One arginine on a strand of our target meets a glutamate, a tyrosine and a serine from the antibody, all at once. The target is a CopY family transcriptional regulator from Eubacteriales, possibly just one domain of it, and the binder is an antibody Fv. Nothing here has been tested at the bench: the structures and all changes in binding are computed.

The target sequence is: MGNNDNIKRLPDAELEIMKELWAAGEPLTRPQLEQRLARKSWTSTTLLALLARLESKGFVSRQKQGKGYLYAAAVTRQEYLPVESRSALGRMFGGSARNLVAALAETHALSDTDIDELAAYLEQLRRKG

The starting antibody is: VH: QVQLQQSGAELVKPGASVKLSCKASGYTFTIHSMYWVKQRPGQGLEWIGEISPGNGKTNFNEKFKSKATLTVDKSSSTAYMQLSSLTSEDSAVYYCTRALLMGYWGQGTLVTVSA VL: DIQMTQSPASLSVSVGETVTITCRASENIYNLLAWYQQKQGKSPQLLVYAADKLEDGVPSRFSGSGSGTQYSLKINSLQSEDFGSYYCQHYDEGTVTFGGGTKLEIK

In silico complex, binder last:
């Protein structure tokens, strides 16, 4: 089993923190992370509890720096995205990618450009596979 | 499987020093701080301090700042604690545990300080 | 430094009883509190974090509550495997303080 099979889907609050760490692309102090998450109206203590949980799960690293700590993502966005994609597919579409694409097509959510890009990508996957 | 494997029991004389080890496996050693905890026989838990394995920086409970020295060897995924100027008050089980929420603990190392 | 006062120091109870263990902080700790179980001869295990959130795999008969300076761990319908010692812990960036512990013994 690969690393993606061992990565579990995160609760929404924890995922919001990961999104900010991925967007930063560099380690952040807790105050820097608080500032980025200010619109969530989380207290400093709520953020620390969520960071502690993410560290326990192996998603976040914490390193001492001066009097405080630096927090960094220990799981990359690319490593996590398949977990989130599989969860959505399973919950809403019974694991059927065809049903997902069909739903998008029926709502006109797929442009001709989208269809061309998807077709090209699928052909690439078939050659590899 | 996350494992923290500690070195064996130590019998040492007062005034000596001892160096305890904690070998980590099953996770990326450099992404989690390591805590050390003291437990005297029949007593509670005392936090000694922490080390950040990525940069070697430490933070101590003030009570232990002159007693304990924390280091790491990243190549062997091993954390160390040296206890100096030992007295009978240092006789205890010492645990390593992964920070911040201590979900994984070593098995403990018994240190006995005896003349 | 924050002091954690845990009570009672020991309890004798029977299987099936409900137990409450309390922990008082010397100042507001804003729910940055965890509970640990230590069975005799074993290392501690995390039960509760953030005052009221149950660690994965911990039976639902355990629950944490509290705010400010007063926190509690409740164990409903004790099982034989629940006997041992329990510790509260305040955690913050750079600071860890344990309560004095509670021994939970079979009556």
């Amino acid at each position: 089993m690969g690393n993606n099979d061992n990565i579990k889907r995160l609760p929404d609050a924890e995922l919001e923190i990961m999104k900010e760490l991925w967007a930063a692309g560099e380690p952040l102090t807790r105050p820097q992370l608080e500032q980025r998450l200010a619109r969530k109206s989380w207290t400093s203590t709520t953020l620390l509890a969520l960071l502690a949980r993410l560290e326990s799960k192996g998603f976040v690293s914490r390193q001492k720096q001066g009097k405080g700590y630096l927090y960094a993502a220990a799981v990359t966005r690319q490593e996590y995205l398949p977990v989130e994609s599989r969860s959505a597919l399973g919950r809403m579409f019974g694991g059927s990618a065809r049903n997902l694409v069909a739903a998008l097509a029926e709502t006109h959510a797929l442009s001709d450009t989208d269809i061309d890009e998807l077709a090209a990508y699928l052909e690439q996957l078939r050659r590899k596979g | 499987q996350v494992q923290l494997q500690q070195s064996g029991a130590e019998l040492v004389k007062p005034g000596a020093s001892v160096k305890l080890s904690c070998k980590a496996s099953g996770y990326t050693f450099t992404i989690h701080s390591m805590y050390w905890v003291k437990q005297r026989p029949g007593q509670g838990l005392e936090w000694i301090g922490e080390i950040s394995p990525g940069n070697g920086k430490t933070n101590f409970n003030e009570k232990f700042k002159s007693k304990a020295t924390l280091t790491v060897d990243k190549s062997s995924s091993t954390a160390y604690m040296q206890l100096s100027s030992l007295t009978s008050e240092d006789s205890a089980v010492y645990y390593c545990t992964r920070a911040l929420l201590m979900g994984y603990w070593g098995q403990g190392t018994l240190v006995t300080v005896s003349a | 430094d924050i002091q954690m006062t845990q009570s009672p120091a020991s309890l004798s109870v029977s299987v099936g009883e409900t137990v409450t263990i309390t922990c008082r902080a010397s100042e507001n700790i804003y729910n940055l509190l965890a509970w640990y179980q230590q069975k005799q001869g074993k290392s501690p295990q995390l039960l509760v974090y953030a005052a009221d959130k149950l660690e994965d795999g911990v039976p639902s008969r355990f629950s944490g509550s509290g705010s400010g300076t007063q926190y509690s761990l409740k164990i409903n319908s004790l099982q034989s495997e629940d006997f041992g010692s329990y510790y509260c812990q305040h955690y913050d960036e750079g600071t860890v303080t344990f309560g004095g512990g509670t021994k939970l013994e079979i009556k």

I call the heavy chain HC and the light chain LC, and number each sequentially. Our arginine is target R62. The HC loops lie along its strand and reach a neighbouring helical face, which they share with the LC. Each candidate is built from the running best and compared with it.

We begin with HC S33D, in CDR-H1, where the serine hydrogen-bonds to the backbone of target R62. Predicted affinity falls. The model cannot place this variant reliably, so we have no new contacts to read. Aspartate may look attractive near an arginine, but the serine's partner is backbone, and a charge there is probably hard to accommodate.

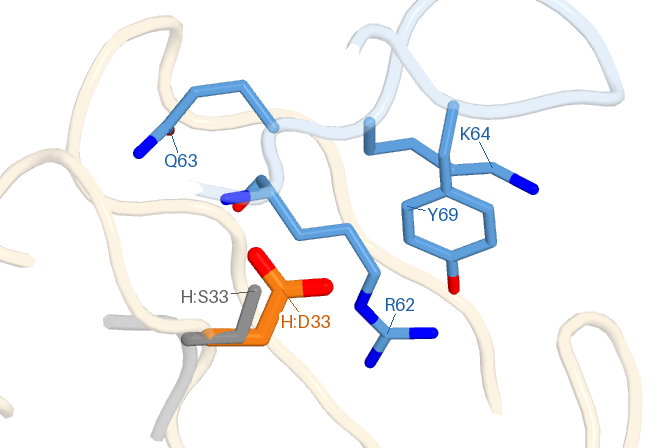
HC S33D laid onto the earlier pose near target R62, Q63, K64 and Y69, with the old side chain gray, the new one orange and target residues blue. Here and below, any dashes link polar atoms that lie close in one sampled model; the text goes by what most predictions agree on, which may be fewer bonds.

Now take HC H32F together with LC Y30D. The histidine, in CDR-H1, rests against target E55, and the tyrosine, in CDR-L1, against target T45. This candidate is predicted to bind far better, and both substitutions enter the running best. HC F32 keeps target E55 and adds G58, while LC D30 still touches T45. Nearby, HC A99 picks up target E55 and HC L100 lets go of target A52. A larger, nonpolar ring plausibly covers the exposed surface at the glycine well, but we cannot divide the credit between the two changes.

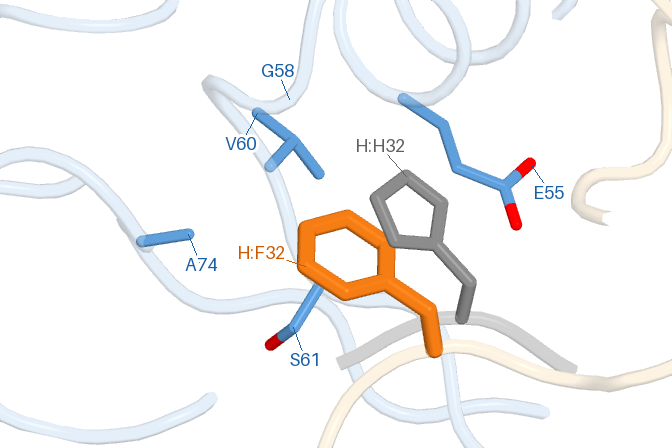
HC H32F with target E55, G58, V60, S61 and A74.

Next comes HC P53E with HC L100Y. The CDR-H2 proline has no lasting contact with the target, and the CDR-H3 leucine hydrogen-bonds through its backbone to target E55. The pair is expected to give a weaker binder. The new glutamate finds no steady partner, and the tyrosine lies against target A52 and R62 without that backbone bond. The cost could come from the missing bond or from loosening a loop that proline had stiffened.

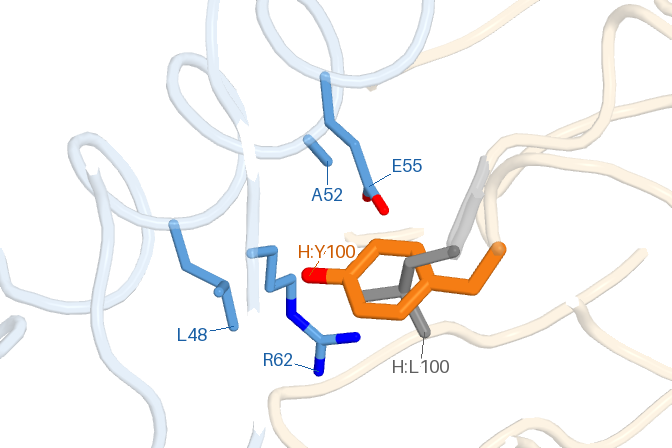
HC L100Y with target L48, A52, E55 and R62.

Over in CDR-L1, LC L32A shortens a leucine that sits against target T45, L48 and A49. Predicted affinity drops sharply, and no dependable binding arrangement emerges. Alanine is probably too short to cover this largely nonpolar patch of helix.

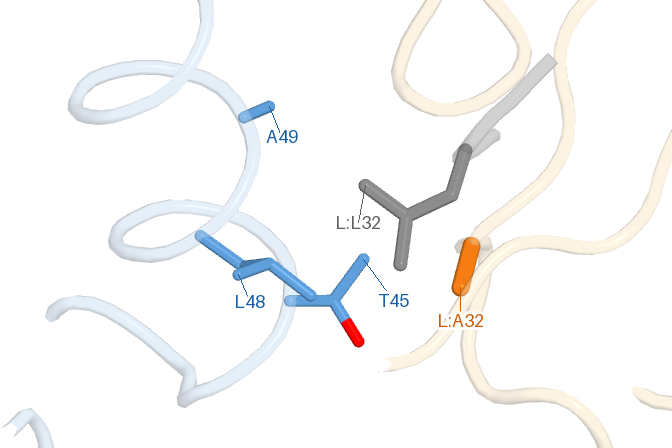
LC L32A with target T45, L48 and A49.

What about HC E50M? This CDR-H2 glutamate forms a salt bridge with target R62, and both hydrogen-bonds to and leans on target Y69. The candidate is far inferior by the score, with its placement left uncertain. Methionine offers similar bulk but no charge and little hydrogen bonding, so I infer that the carboxylate is what this spot needs.

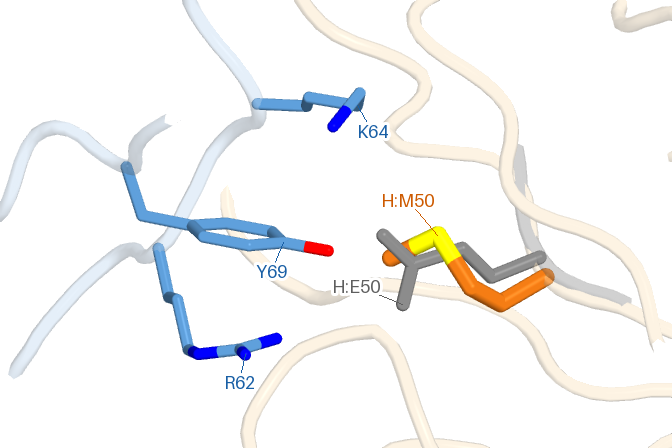
HC E50M laid onto the earlier pose, with target R62, K64 and Y69.

Staying in that loop, HC G54S adds a side chain to a glycine whose backbone hydrogen-bonds to target Q63. The result is predicted to bind much worse, and the model settles on no convincing complex. Glycine can adopt backbone angles that strain other residues, and this turn may depend on them.

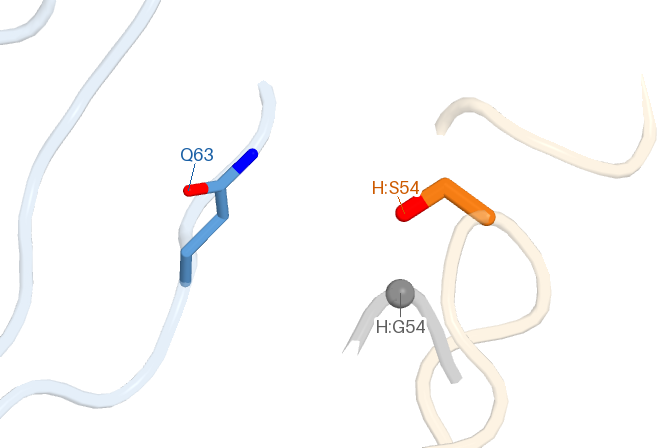
HC G54S with target Q63.

In CDR-H3, HC A99K puts a lysine in place of an alanine that touches target E55. We get a much weaker binder by prediction, with no trustworthy pose. A salt bridge to the glutamate is easy to imagine, but there is probably no room for so long a side chain, and target R62 brings a like charge nearby.

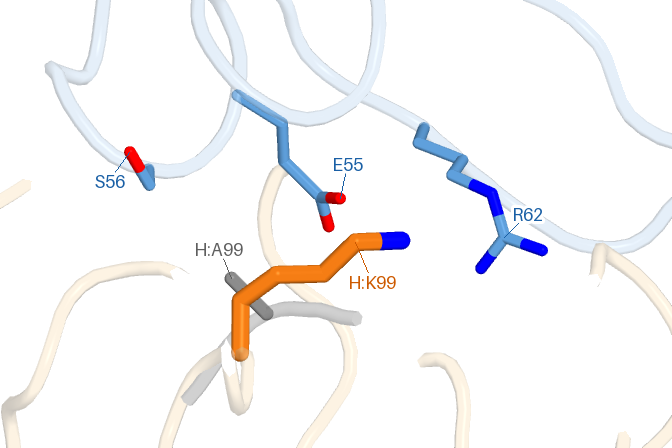
HC A99K laid onto the earlier pose, with target E55, S56 and R62.

The following candidate combines HC F32Y with LC L32A. The phenylalanine lies on target E55 and G58, and the leucine on target T45, L48 and A49. Predicted affinity falls steeply, and the interface cannot be modelled with confidence. Since LC L32A does that alone, we learn little about the tyrosine.

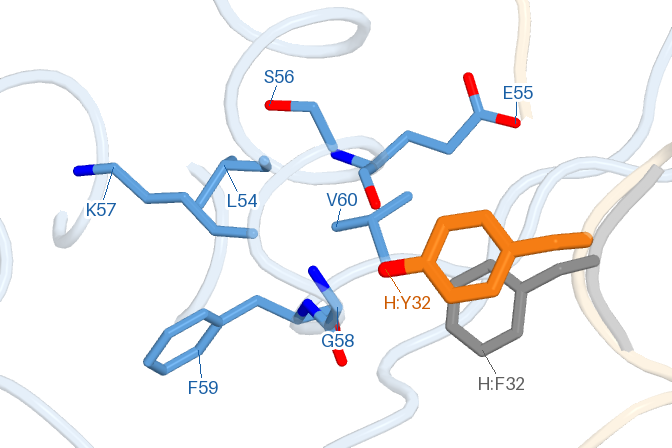
HC F32Y laid onto the earlier pose, with target residues L54 through V60.

LC Y49F removes the hydroxyl from a framework tyrosine that both hydrogen-bonds to target R53 and packs against it. Predicted affinity is essentially unchanged, and we keep the tyrosine. The phenylalanine still lies against the arginine, which HC L101 now touches too. The hydroxyl seems dispensable, perhaps because LC E55 and D56 already give target R53 polar partners.

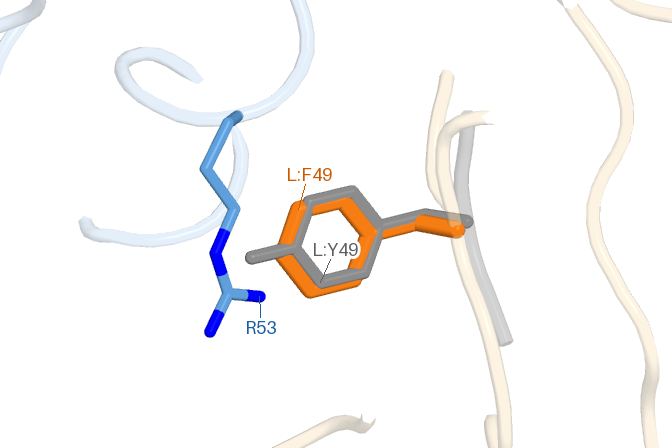
LC Y49F with target R53.

We return to CDR-H3 for HC A99G, which deletes the methyl group resting on target E55. This candidate is predicted to bind better and becomes the running best. The glycine only grazes target E55, but HC I31 gains a backbone-to-backbone hydrogen bond with target R62. Less bulk, or more flexibility, may let the HC settle against the strand. A tight space would also explain the lysine result.

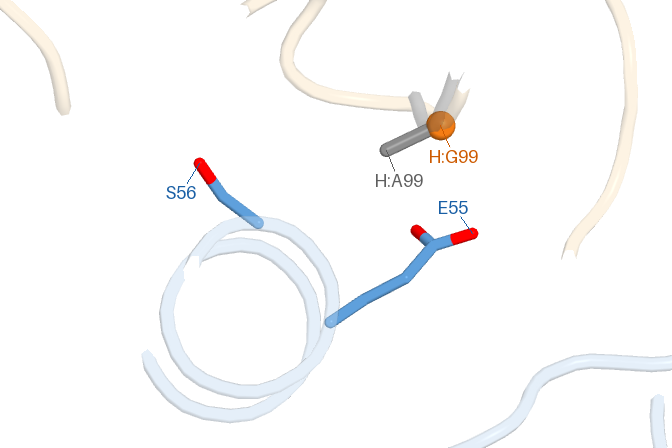
HC A99G with target E55 and S56.

From there we try HC S52D with HC G99Y. The CDR-H2 serine touches target Q63 and hydrogen-bonds to the backbone of target K64, while the glycine just brushes target E55. The expected result is a far weaker binder, whose position is unresolved. A tyrosine would plausibly crowd HC position 99, but the aspartate could equally disturb the bond to the strand.

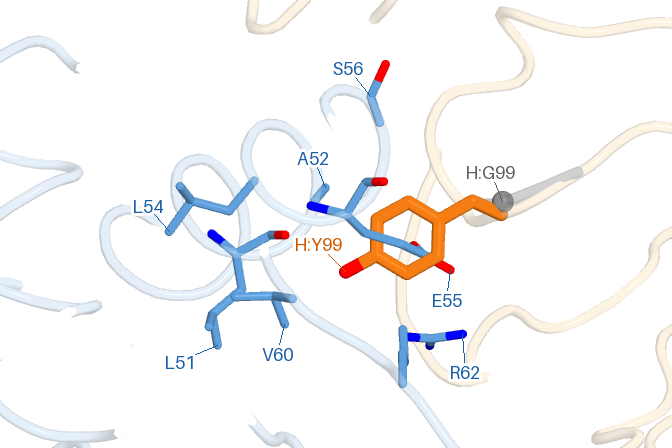
HC G99Y laid onto the earlier pose, with target L51, A52, L54, E55, S56, V60 and R62.

HC L101H changes a CDR-H3 leucine that nestles against target A52, R53 and S56. By the score it is greatly inferior, and it yields no reliable pose. A flat, polar ring is probably a poor substitute for a branched hydrocarbon on this stretch of helix.

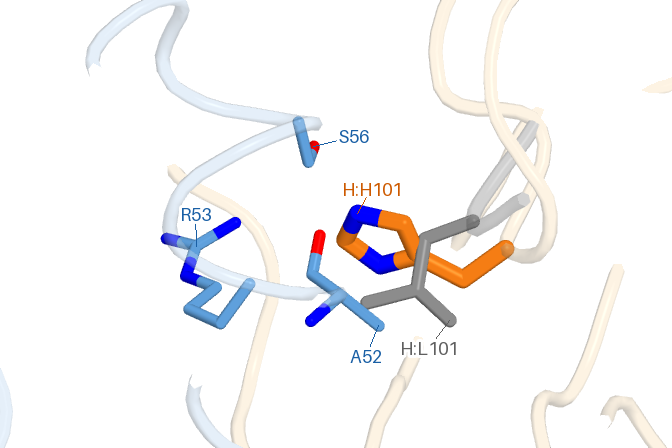
HC L101H laid onto the earlier pose, with target A52, R53 and S56.

Consider HC N55L with LC E55D. The CDR-H2 asparagine hydrogen-bonds to the backbone of target K64, and the CDR-L2 glutamate forms a salt bridge with target R53. Predicted binding stays about level, so neither substitution is carried forward. The aspartate preserves the bridge, the leucine only skims target Q63 and Q65, and HC I31 loses its backbone bond to target R62. The contacts do not explain why these losses cost so little.

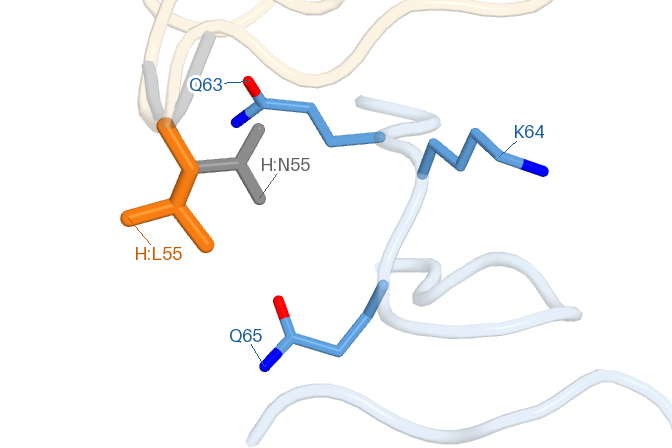
HC N55L with target Q63, K64 and Q65.

HC S33N revisits the serine that hydrogen-bonds to the backbone of target R62. The candidate is expected to bind about as well, and the serine stays. Asparagine makes only glancing contact with target E55, R62, Q63 and Y69, and the HC I31 backbone bond disappears here too. So the serine's hydrogen bond looks optional, and the trouble with the similarly sized aspartate is more likely its charge.

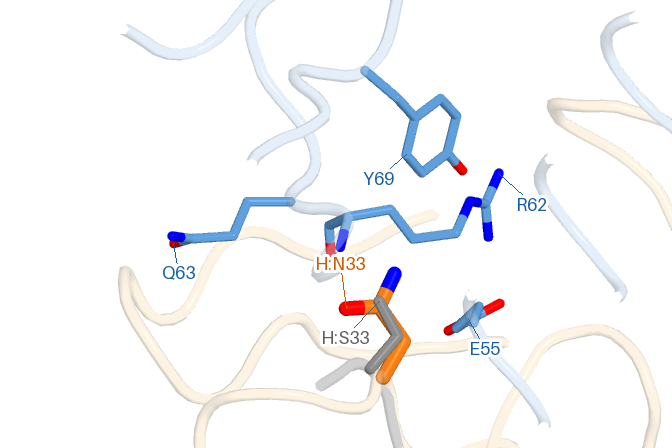
HC S33N with target E55, R62, Q63 and Y69.

Now pair HC F32L with HC L101Y. The phenylalanine covers target G58, and the leucine contacts target A52, R53 and S56. Predicted affinity falls a long way, leaving no credible complex to inspect. A ring at HC position 101 may again fit badly, as histidine seems to, but losing the phenylalanine could contribute as well.

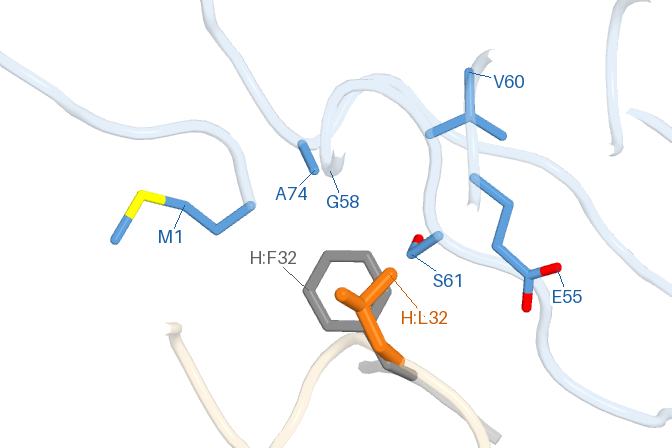
HC F32L with target M1, E55, G58, V60, S61 and A74.

The best design overall therefore carries HC H32F, HC A99G and LC Y30D. It is predicted to bind far better than the start, and its modelled interface has moderate confidence.

Its sequence is: VH: QVQLQQSGAELVKPGASVKLSCKASGYTFTIFSMYWVKQRPGQGLEWIGEISPGNGKTNFNEKFKSKATLTVDKSSSTAYMQLSSLTSEDSAVYYCTRGLLMGYWGQGTLVTVSA VL: DIQMTQSPASLSVSVGETVTITCRASENIDNLLAWYQQKQGKSPQLLVYAADKLEDGVPSRFSGSGSGTQYSLKINSLQSEDFGSYYCQHYDEGTVTFGGGTKLEIK

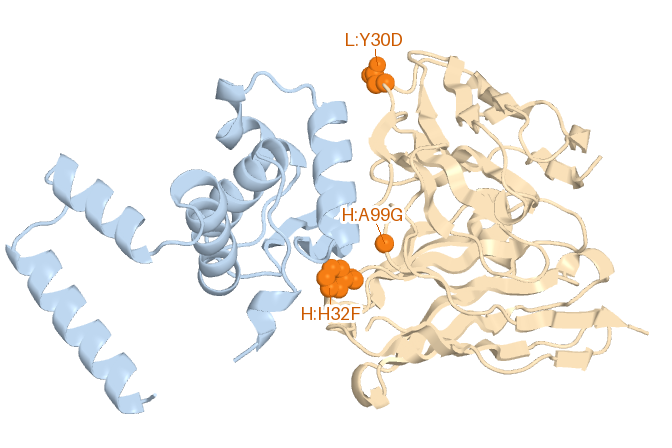
The final complex, with the target pale blue, the binder pale orange and the side chains that differ from the start as orange spheres.

So what does this target want? Along the strands, the predictions favor a carboxylate at HC E50 for target R62 and Y69, glycine at HC position 54, and a small, uncharged polar residue at HC position 33. On the helical face they favor leucines at LC position 32 and HC position 101, and the least possible bulk at HC position 99, beside target E55. HC F32 over target G58 and LC D30 by target T45 are favored as a pair.

Target R53 is met by LC E55 and D56 and by a ring at LC position 49, which can be tyrosine or phenylalanine. LC E93 forms a salt bridge with target R30, although no candidate tests it.

The predictions argue against shortening LC L32, putting a ring in place of HC L101, removing the charge of HC E50 or giving HC G54 a side chain. They also discourage adding a charge just because an opposite one is close, as with HC S33D and HC A99K: the side chain probably has to fit first.